# Design review of a minibinder against a Rhodoferax DUF2384 protein

The binder covered a largely helical surface on a DUF2384 domain-containing protein from Rhodoferax sp. There, methionine, valine, cysteine, alanine and aromatic side chains formed a hydrophobic patch with polar and charged neighbours. All structures and effects described here came from computational models, and none was checked by experiment.

Target sequence: MPVTASVPTTQPDPGIVLAKATLKAATLLGFTGTVLGKVIGLSEASISRIGMGGRPLQPHTKEGELAALLVRTFSALDAMVGNDPQCRLAWLTSHNKALNGTPKDLMQTVQGLVLVTGYLDSMRTKI

Starting binder sequence: NEEEEENLSPPARAARLREAKEELQEAQNRLFDLRQRGEGGSPEARRAYRRMYRALRIIARLAN

This is the structural model for those sequences.
Amino acid sequence: MPVTASVPTTQPDPGIVLAKATLKAATLLGFTGTVLGKVIGLSEASISRIGMGGRPLQPHTKEGELAALLVRTFSALDAMVGNDPQCRLAWLTSHNKALNGTPKDLMQTVQGLVLVTGYLDSMRTKI
Amino acid sequence: NEEEEENLSPPARAARLREAKEELQEAQNRLFDLRQRGEGGSPEARRAYRRMYRALRIIARLAN
């Protein structure tokens, strides 16, 4: 009987996993390195080092927590708009009365990122 | 409708874009209000979601 082949996996470093997820989310949201840096509280130089694989994002740091919120925000938005990249961008750049601002701009502050994440979580959970 | 929207004159394109942005705000505010009241599974919430998504698609096509 054939058995499932064991895929050689090393348990990835959580900081590397978070870094990769963060960069992917930023790319899919259309964020530049400058915008991503403002969202998670890192310099553009640090963002560049993360992109080249030279630095992890440790989950239990301020930057790591903000990065996790960004990934969660992307996941919630993507679920709401059905994996539509242009609809994601349109939502991010359109004024939202309930948030009193443009989501992309709001996400560049800690308070705004928390508000956007919470808004999107509430919008997707009971459809 | 997508081909018609892509072939609009510049003033008509701008007017349609403004309409879609207004529709987006109305629909997502309605959906948010319904979900805050626990009515997120209601027919009204489903209609609001569809209005929201339709508006987003129009904005995406016209804003380039």
């Amino acid at each position: 009987m054939p058995v499932t082949a064991s895929v050689p996996t090393t348990q990835p470093d959580p900081g590397i996993v978070l870094a990769k997820a963060t960069l992917k989310a930023a790319t899919l949201l259309g964020f530049t390195g400058t915008v991503l840096g403002k969202v998670i509280g890192l310099s553009e130089a640090s963002i560049s080092r993360i992109g080249m694989g030279g630095r992890p994002l440790q989950p239990h740091t301020k930057e790591g927590e903000l990065a996790a919120l960004l990934v969660r925000t992307f996941s919630a938005l993507d679920a709401m708009v059905g994996n539509d990249p242009q609809c994601r961008l349109a939502w991010l750049t359109s004024h939202n009365k309930a948030l009193n601002g443009t989501p992309k701009d709001l996400m560049q502050t800690v308070q705004g990122l928390v508000l956007v994440t919470g808004y999107l979580d509430s919008m997707r959970t009971k459809i | 409708n997508e081909e018609e929207e892509e072939n609009l004159s510049p003033p008509a394109r701008a007017a349609r874009l403004r309409e879609a942005k207004e529709e987006l705000q109305e629909a997502q505010n309605r959906l948010f209000d319904l979900r805050q009241r626990g009515e997120g599974g209601s027919p009204e919430a489903r209609r609001a979601y569809r209005r929201m998504y339709r508006a987003l698609r129009i904005i995406a096509r016209l804003a380039n």

The 64-residue binder met this surface with its second and third helices. Each variant was compared with the incumbent, the best design up to that point, and an edit was carried forward only if it improved the prediction.

## Around target Ser94, Trp91 and Met80

L24I changed a helix 2 leucine that only grazed target Ser94. Predicted affinity was lower, and the binder could not be placed with confidence. So slight a contact did not explain the result, although β-branched isoleucine may have suited the helix less well.

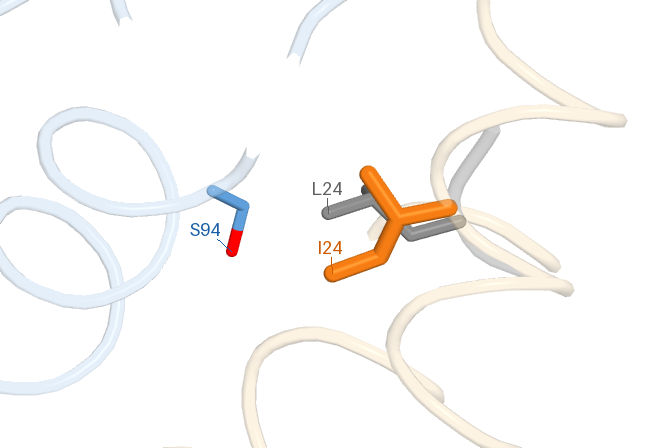
L24I beside target Ser94, with the old side chain in gray, the new one in orange and the target in blue. Each close-up shows one of several predicted models, with close polar atoms joined by dashes; the text follows the consensus of the predictions, so the two can differ.

L56M replaced the helix 3 leucine that rested against target Cys87, Ala90 and Trp91. The modelled interaction got weaker, with no reliable binding position. Methionine is also hydrophobic, but its longer, more flexible chain may have fitted this spot less snugly.

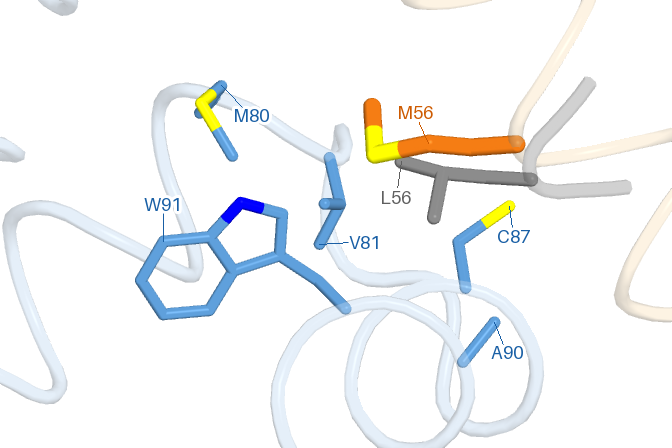
L56M among target Met80, Val81, Cys87, Ala90 and Trp91.

Y49R altered a helix 3 tyrosine that lay against target Met80 and hydrogen-bonded to its backbone. Predicted affinity was about the same, so the incumbent stayed. Arginine kept both contacts and added a hydrogen bond to target Thr125. Meanwhile, binder Tyr53 gained a bond to the target Met80 backbone but lost its contacts with target Asp84 and Cys87, so gains and losses may have cancelled.

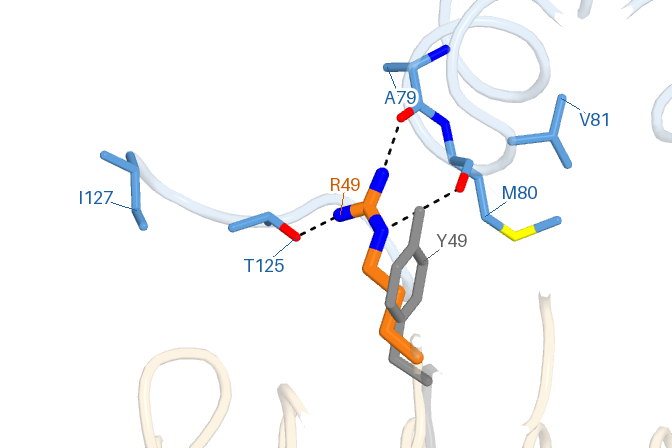
Y49R with target Ala79, Met80, Val81, Thr125 and Ile127.

Y53W enlarged the tyrosine one turn along helix 3, which touched target Val81 and Cys87 and hydrogen-bonded to target Asp84. The variant had lower predicted affinity. Its placement was uncertain, but the indole ring was plausibly too bulky for the space.

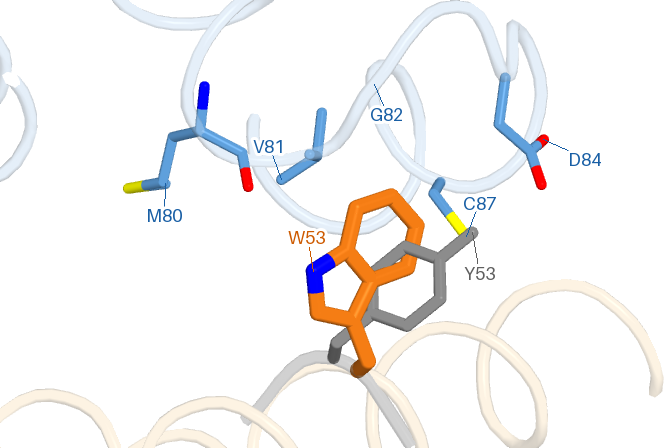
Y53W near target Met80, Val81, Gly82, Asp84 and Cys87.

On helix 2, Q28M replaced a glutamine that hydrogen-bonded to target Trp91. This weakened the modelled interaction and left no dependable structure of the complex. Methionine lacks glutamine's amide, so the missing bond was a likely cause.

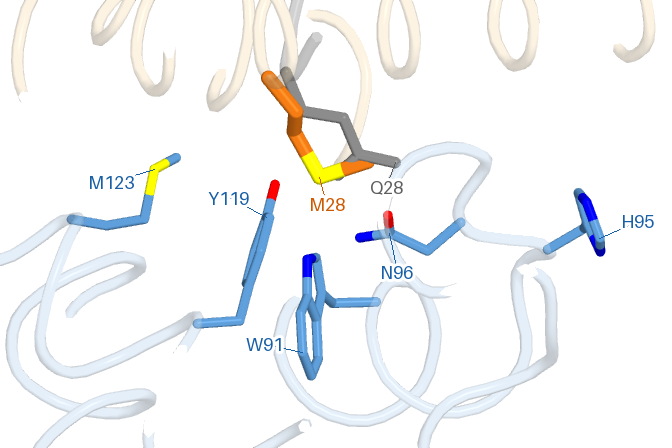
Q28M with target Trp91, His95, Asn96, Tyr119 and Met123.

Y49D put an acid in place of the binder tyrosine that held target Met80. Predicted affinity fell, and the binding geometry was unresolved. Unlike tyrosine and arginine, aspartate is short and cannot donate a side-chain hydrogen bond, which probably made it a poor partner for that stretch of backbone.

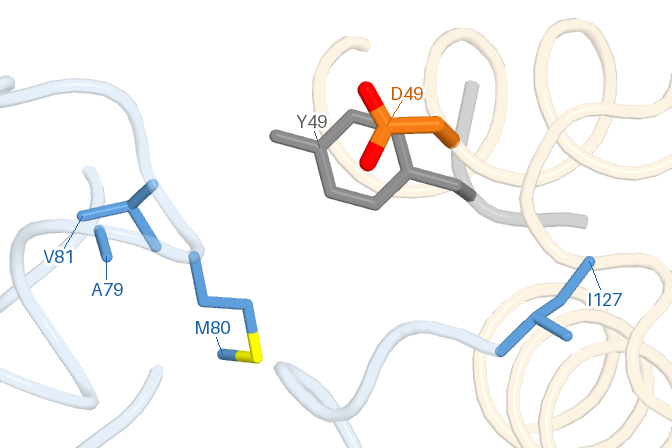
Y49D beside target Ala79, Met80, Val81 and Ile127.

## The binder loop and the face of helix 3

G40Q added a side chain to a loop glycine that brushed target Lys126. The modelled interaction was weaker, and no trustworthy arrangement emerged. The loop may have needed a backbone conformation that glycine adopts more easily than other residues.

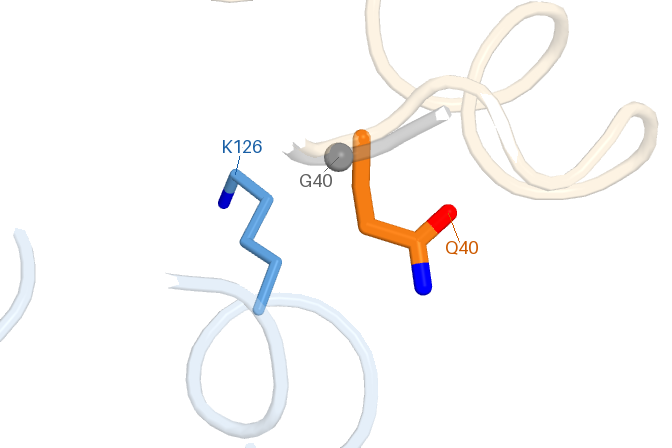
G40Q next to target Lys126.

L56F brought an aromatic ring to the site where binder Leu56 met target Cys87, Ala90 and Trp91. Predicted affinity dropped. The complex was too uncertain to show new contacts, but a broad, rigid ring may have crowded a surface that accommodated leucine.

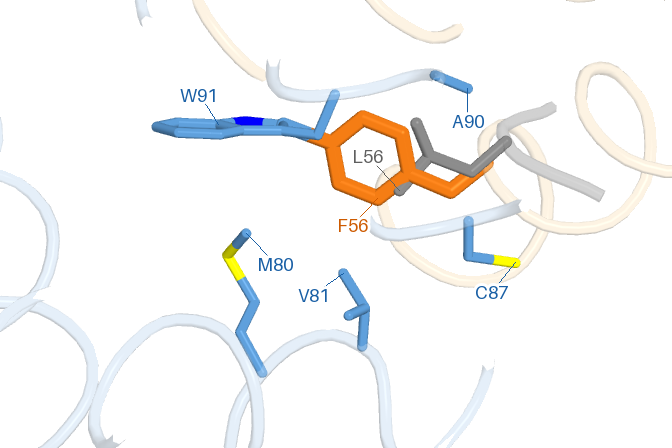
L56F among target Met80, Val81, Cys87, Ala90 and Trp91.

Near the end of helix 3, A60Y replaced an alanine that touched target Gln86. The modelled interaction was essentially unchanged, and the edit was not kept. Tyrosine still met Gln86 and also reached target Leu89, suggesting that this edge had room for bulk but gave little in return.

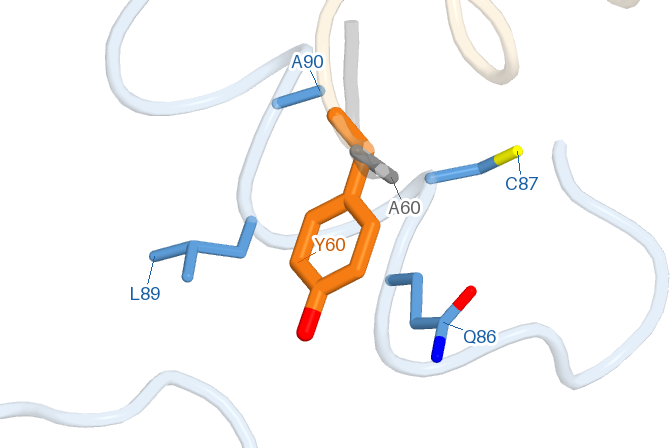
A60Y with target Gln86, Cys87, Leu89 and Ala90.

M52F changed the helix 3 methionine that leaned on target Met80. Predicted affinity held level, so methionine stayed. Phenylalanine contacted both Met80 and Trp91 on the target, while binder Ile59 came away from target Ala90, perhaps offsetting the added packing.

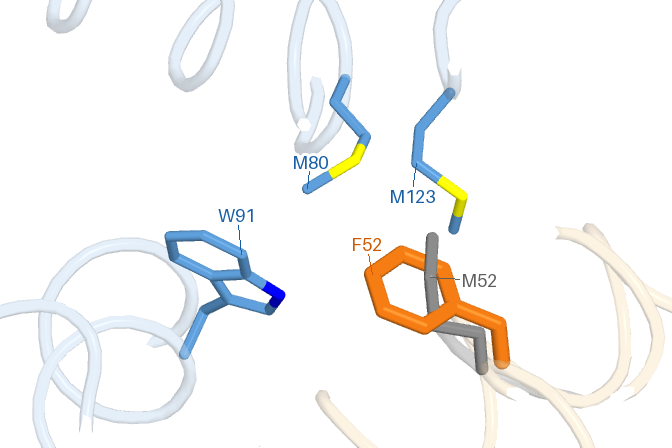
M52F beside target Met80, Trp91 and Met123.

## The hydrophobic surface from target Tyr119 to Val81

F32E swapped the helix 2 phenylalanine lying on target Tyr119 and Met123 for glutamate. Lower predicted affinity followed, without a well-defined bound position. The likely cost was trading a ring for a charge against largely nonpolar partners.

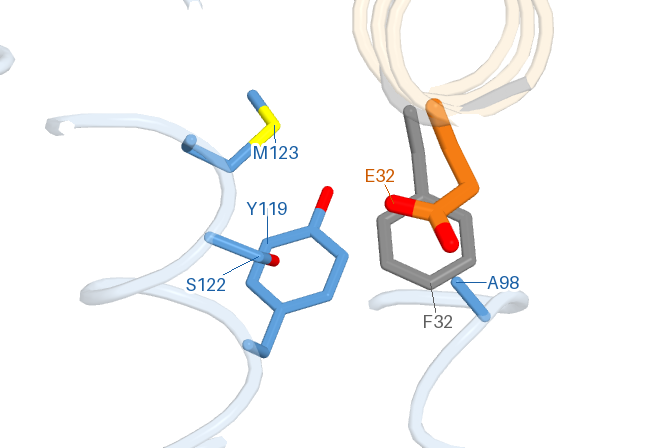
F32E with target Ala98, Tyr119, Ser122 and Met123.

M52K placed lysine where binder Met52 touched target Met80. The modelled interaction weakened, and the binder's location became uncertain. Since phenylalanine had been tolerated, charge in a hydrophobic setting seemed a likelier problem than size.

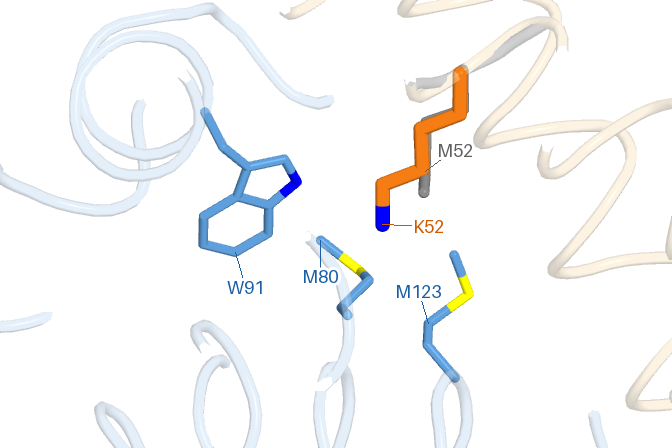
M52K laid onto the incumbent's pose, with target Met80, Trp91 and Met123.

L56A shortened the binder leucine seated on target Cys87, Ala90 and Trp91. Predicted affinity was lower, and no convincing complex was obtained. Alanine probably left a gap. Together with the methionine and phenylalanine variants, this pointed to a need for leucine's particular size and shape.

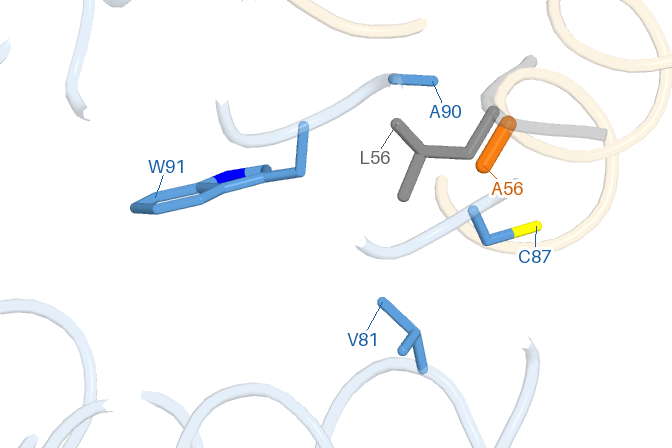
L56A laid onto the incumbent's pose, with target Val81, Cys87, Ala90 and Trp91.

Y53L removed the binder ring that touched target Val81 and Cys87, along with the hydroxyl that bonded to target Asp84. Predicted affinity was higher, and this variant became the incumbent. Leucine contacted only Val81, so the contacts alone did not account for the gain. Given the tryptophan result, a smaller hydrophobic side chain may have let helix 3 settle more comfortably.

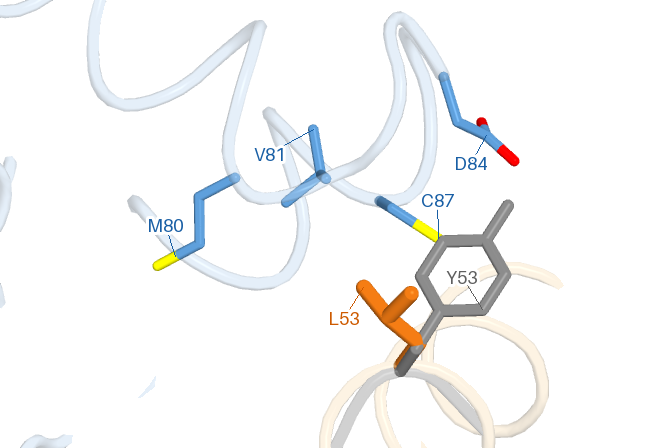
Y53L near target Met80, Val81, Asp84 and Cys87.

## Target Gln86 and the target's C-terminal region

Made on top of Y53L, A60G removed the binder methyl group that touched target Gln86. The modelled interaction got stronger, and the edit was carried forward. The glycine backbone hydrogen-bonded to Gln86, and binder Arg35 regained a bond to the target Met123 backbone seen in the starting design. Because tyrosine had also fitted here, the benefit more likely came from these bonds than from relief of crowding.

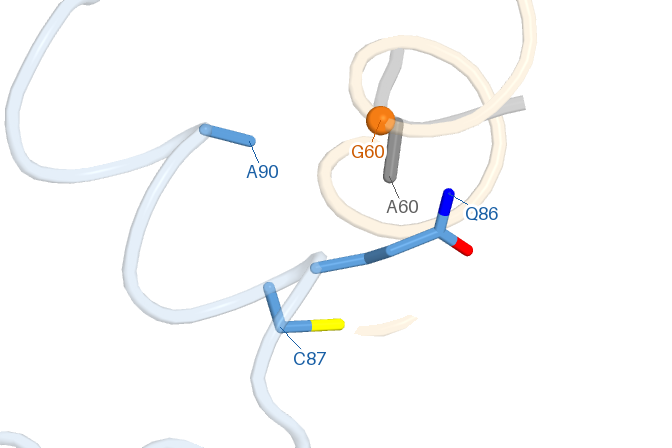
A60G beside target Gln86, Cys87 and Ala90.

R35V replaced a helix 2 arginine that, in the Y53L/A60G incumbent, lay against target Met123 and Ile127 and bonded to the Met123 backbone. Predicted affinity rose, making this the new incumbent. Valine touched target Met123 and Lys126, and binder Leu31 now reached Ile127. Binder Gln25 lost a bond to the target Lys97 backbone, and binder Phe32 lost contact with Met123. Compact nonpolar packing may have outweighed those losses.

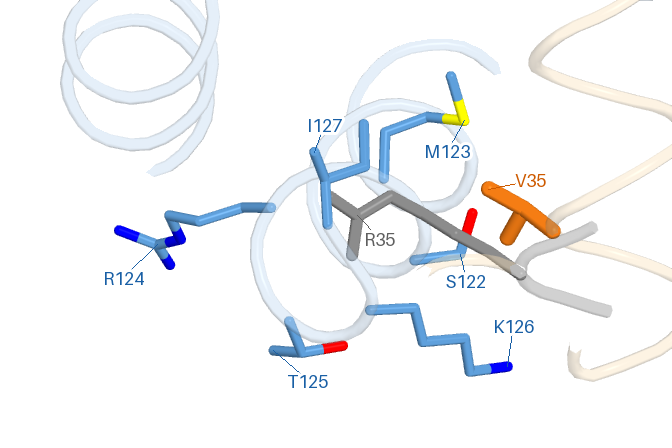
R35V along the target segment from Ser122 to Ile127.

F32Y added a hydroxyl to binder Phe32, which by then rested on target Ala98 and Tyr119. There was no appreciable change in predicted affinity, and phenylalanine was retained. Tyrosine kept the same partners, while binder Arg57 gained a salt bridge with target Asp84. Set beside the glutamate variant, this suggested that the ring was what mattered.

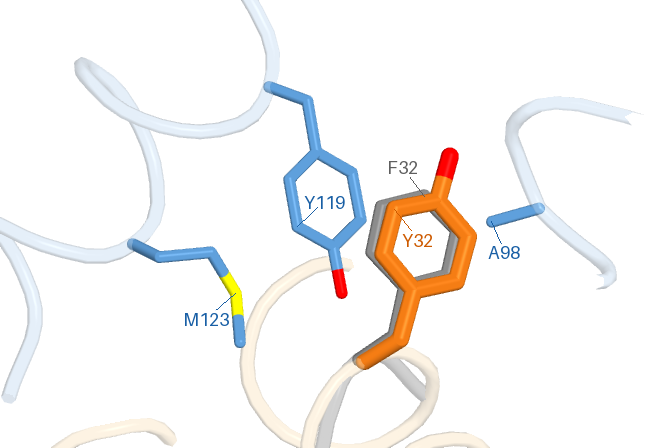
F32Y with target Ala98, Tyr119 and Met123.

## The whole interface

The best design was R35V/Y53L/A60G. Its predicted affinity was far higher than that of the starting binder, and its interface was modelled with confidence.

Final binder sequence: NEEEEENLSPPARAARLREAKEELQEAQNRLFDLVQRGEGGSPEARRAYRRMLRALRIIGRLAN

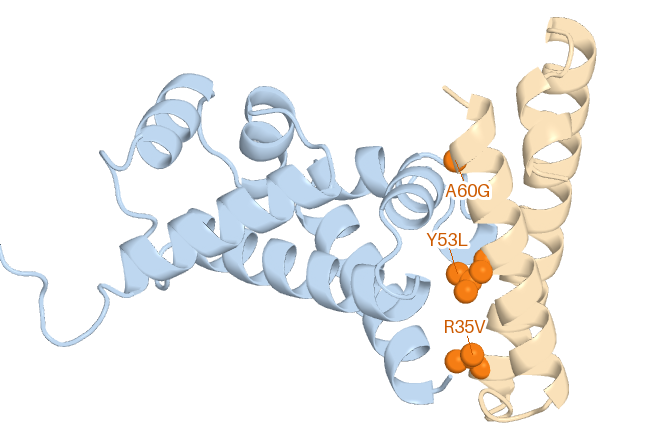
The final complex, with the target in pale blue, the binder in pale orange and the side chains that differ from the start as orange spheres.

On binder helix 3, the predictions favored closely fitted hydrophobic side chains: Leu56 against target Cys87, Ala90 and Trp91, leucine rather than an aromatic at position 53 against target Val81, and methionine or phenylalanine at 52 against target Met80. Position 49 suited a long hydrogen-bond donor, either tyrosine or arginine. Glycine did best at 60, where its backbone met target Gln86.

On binder helix 2, they favored Gln28 bonding to target Trp91, an aromatic ring at 32 against target Tyr119, and valine at 35, which joined binder Leu31 on target Met123. The binder's Leu24 and loop Gly40 were worth keeping despite their scant contacts.

The changes to avoid, by these predictions, were an acid at binder position 32 or 49, lysine at 52, extra bulk at 53 and reshaping of Leu56. Added contacts did not reliably raise predicted affinity, and every retained edit made a side chain smaller, so fit appeared to matter more than reach.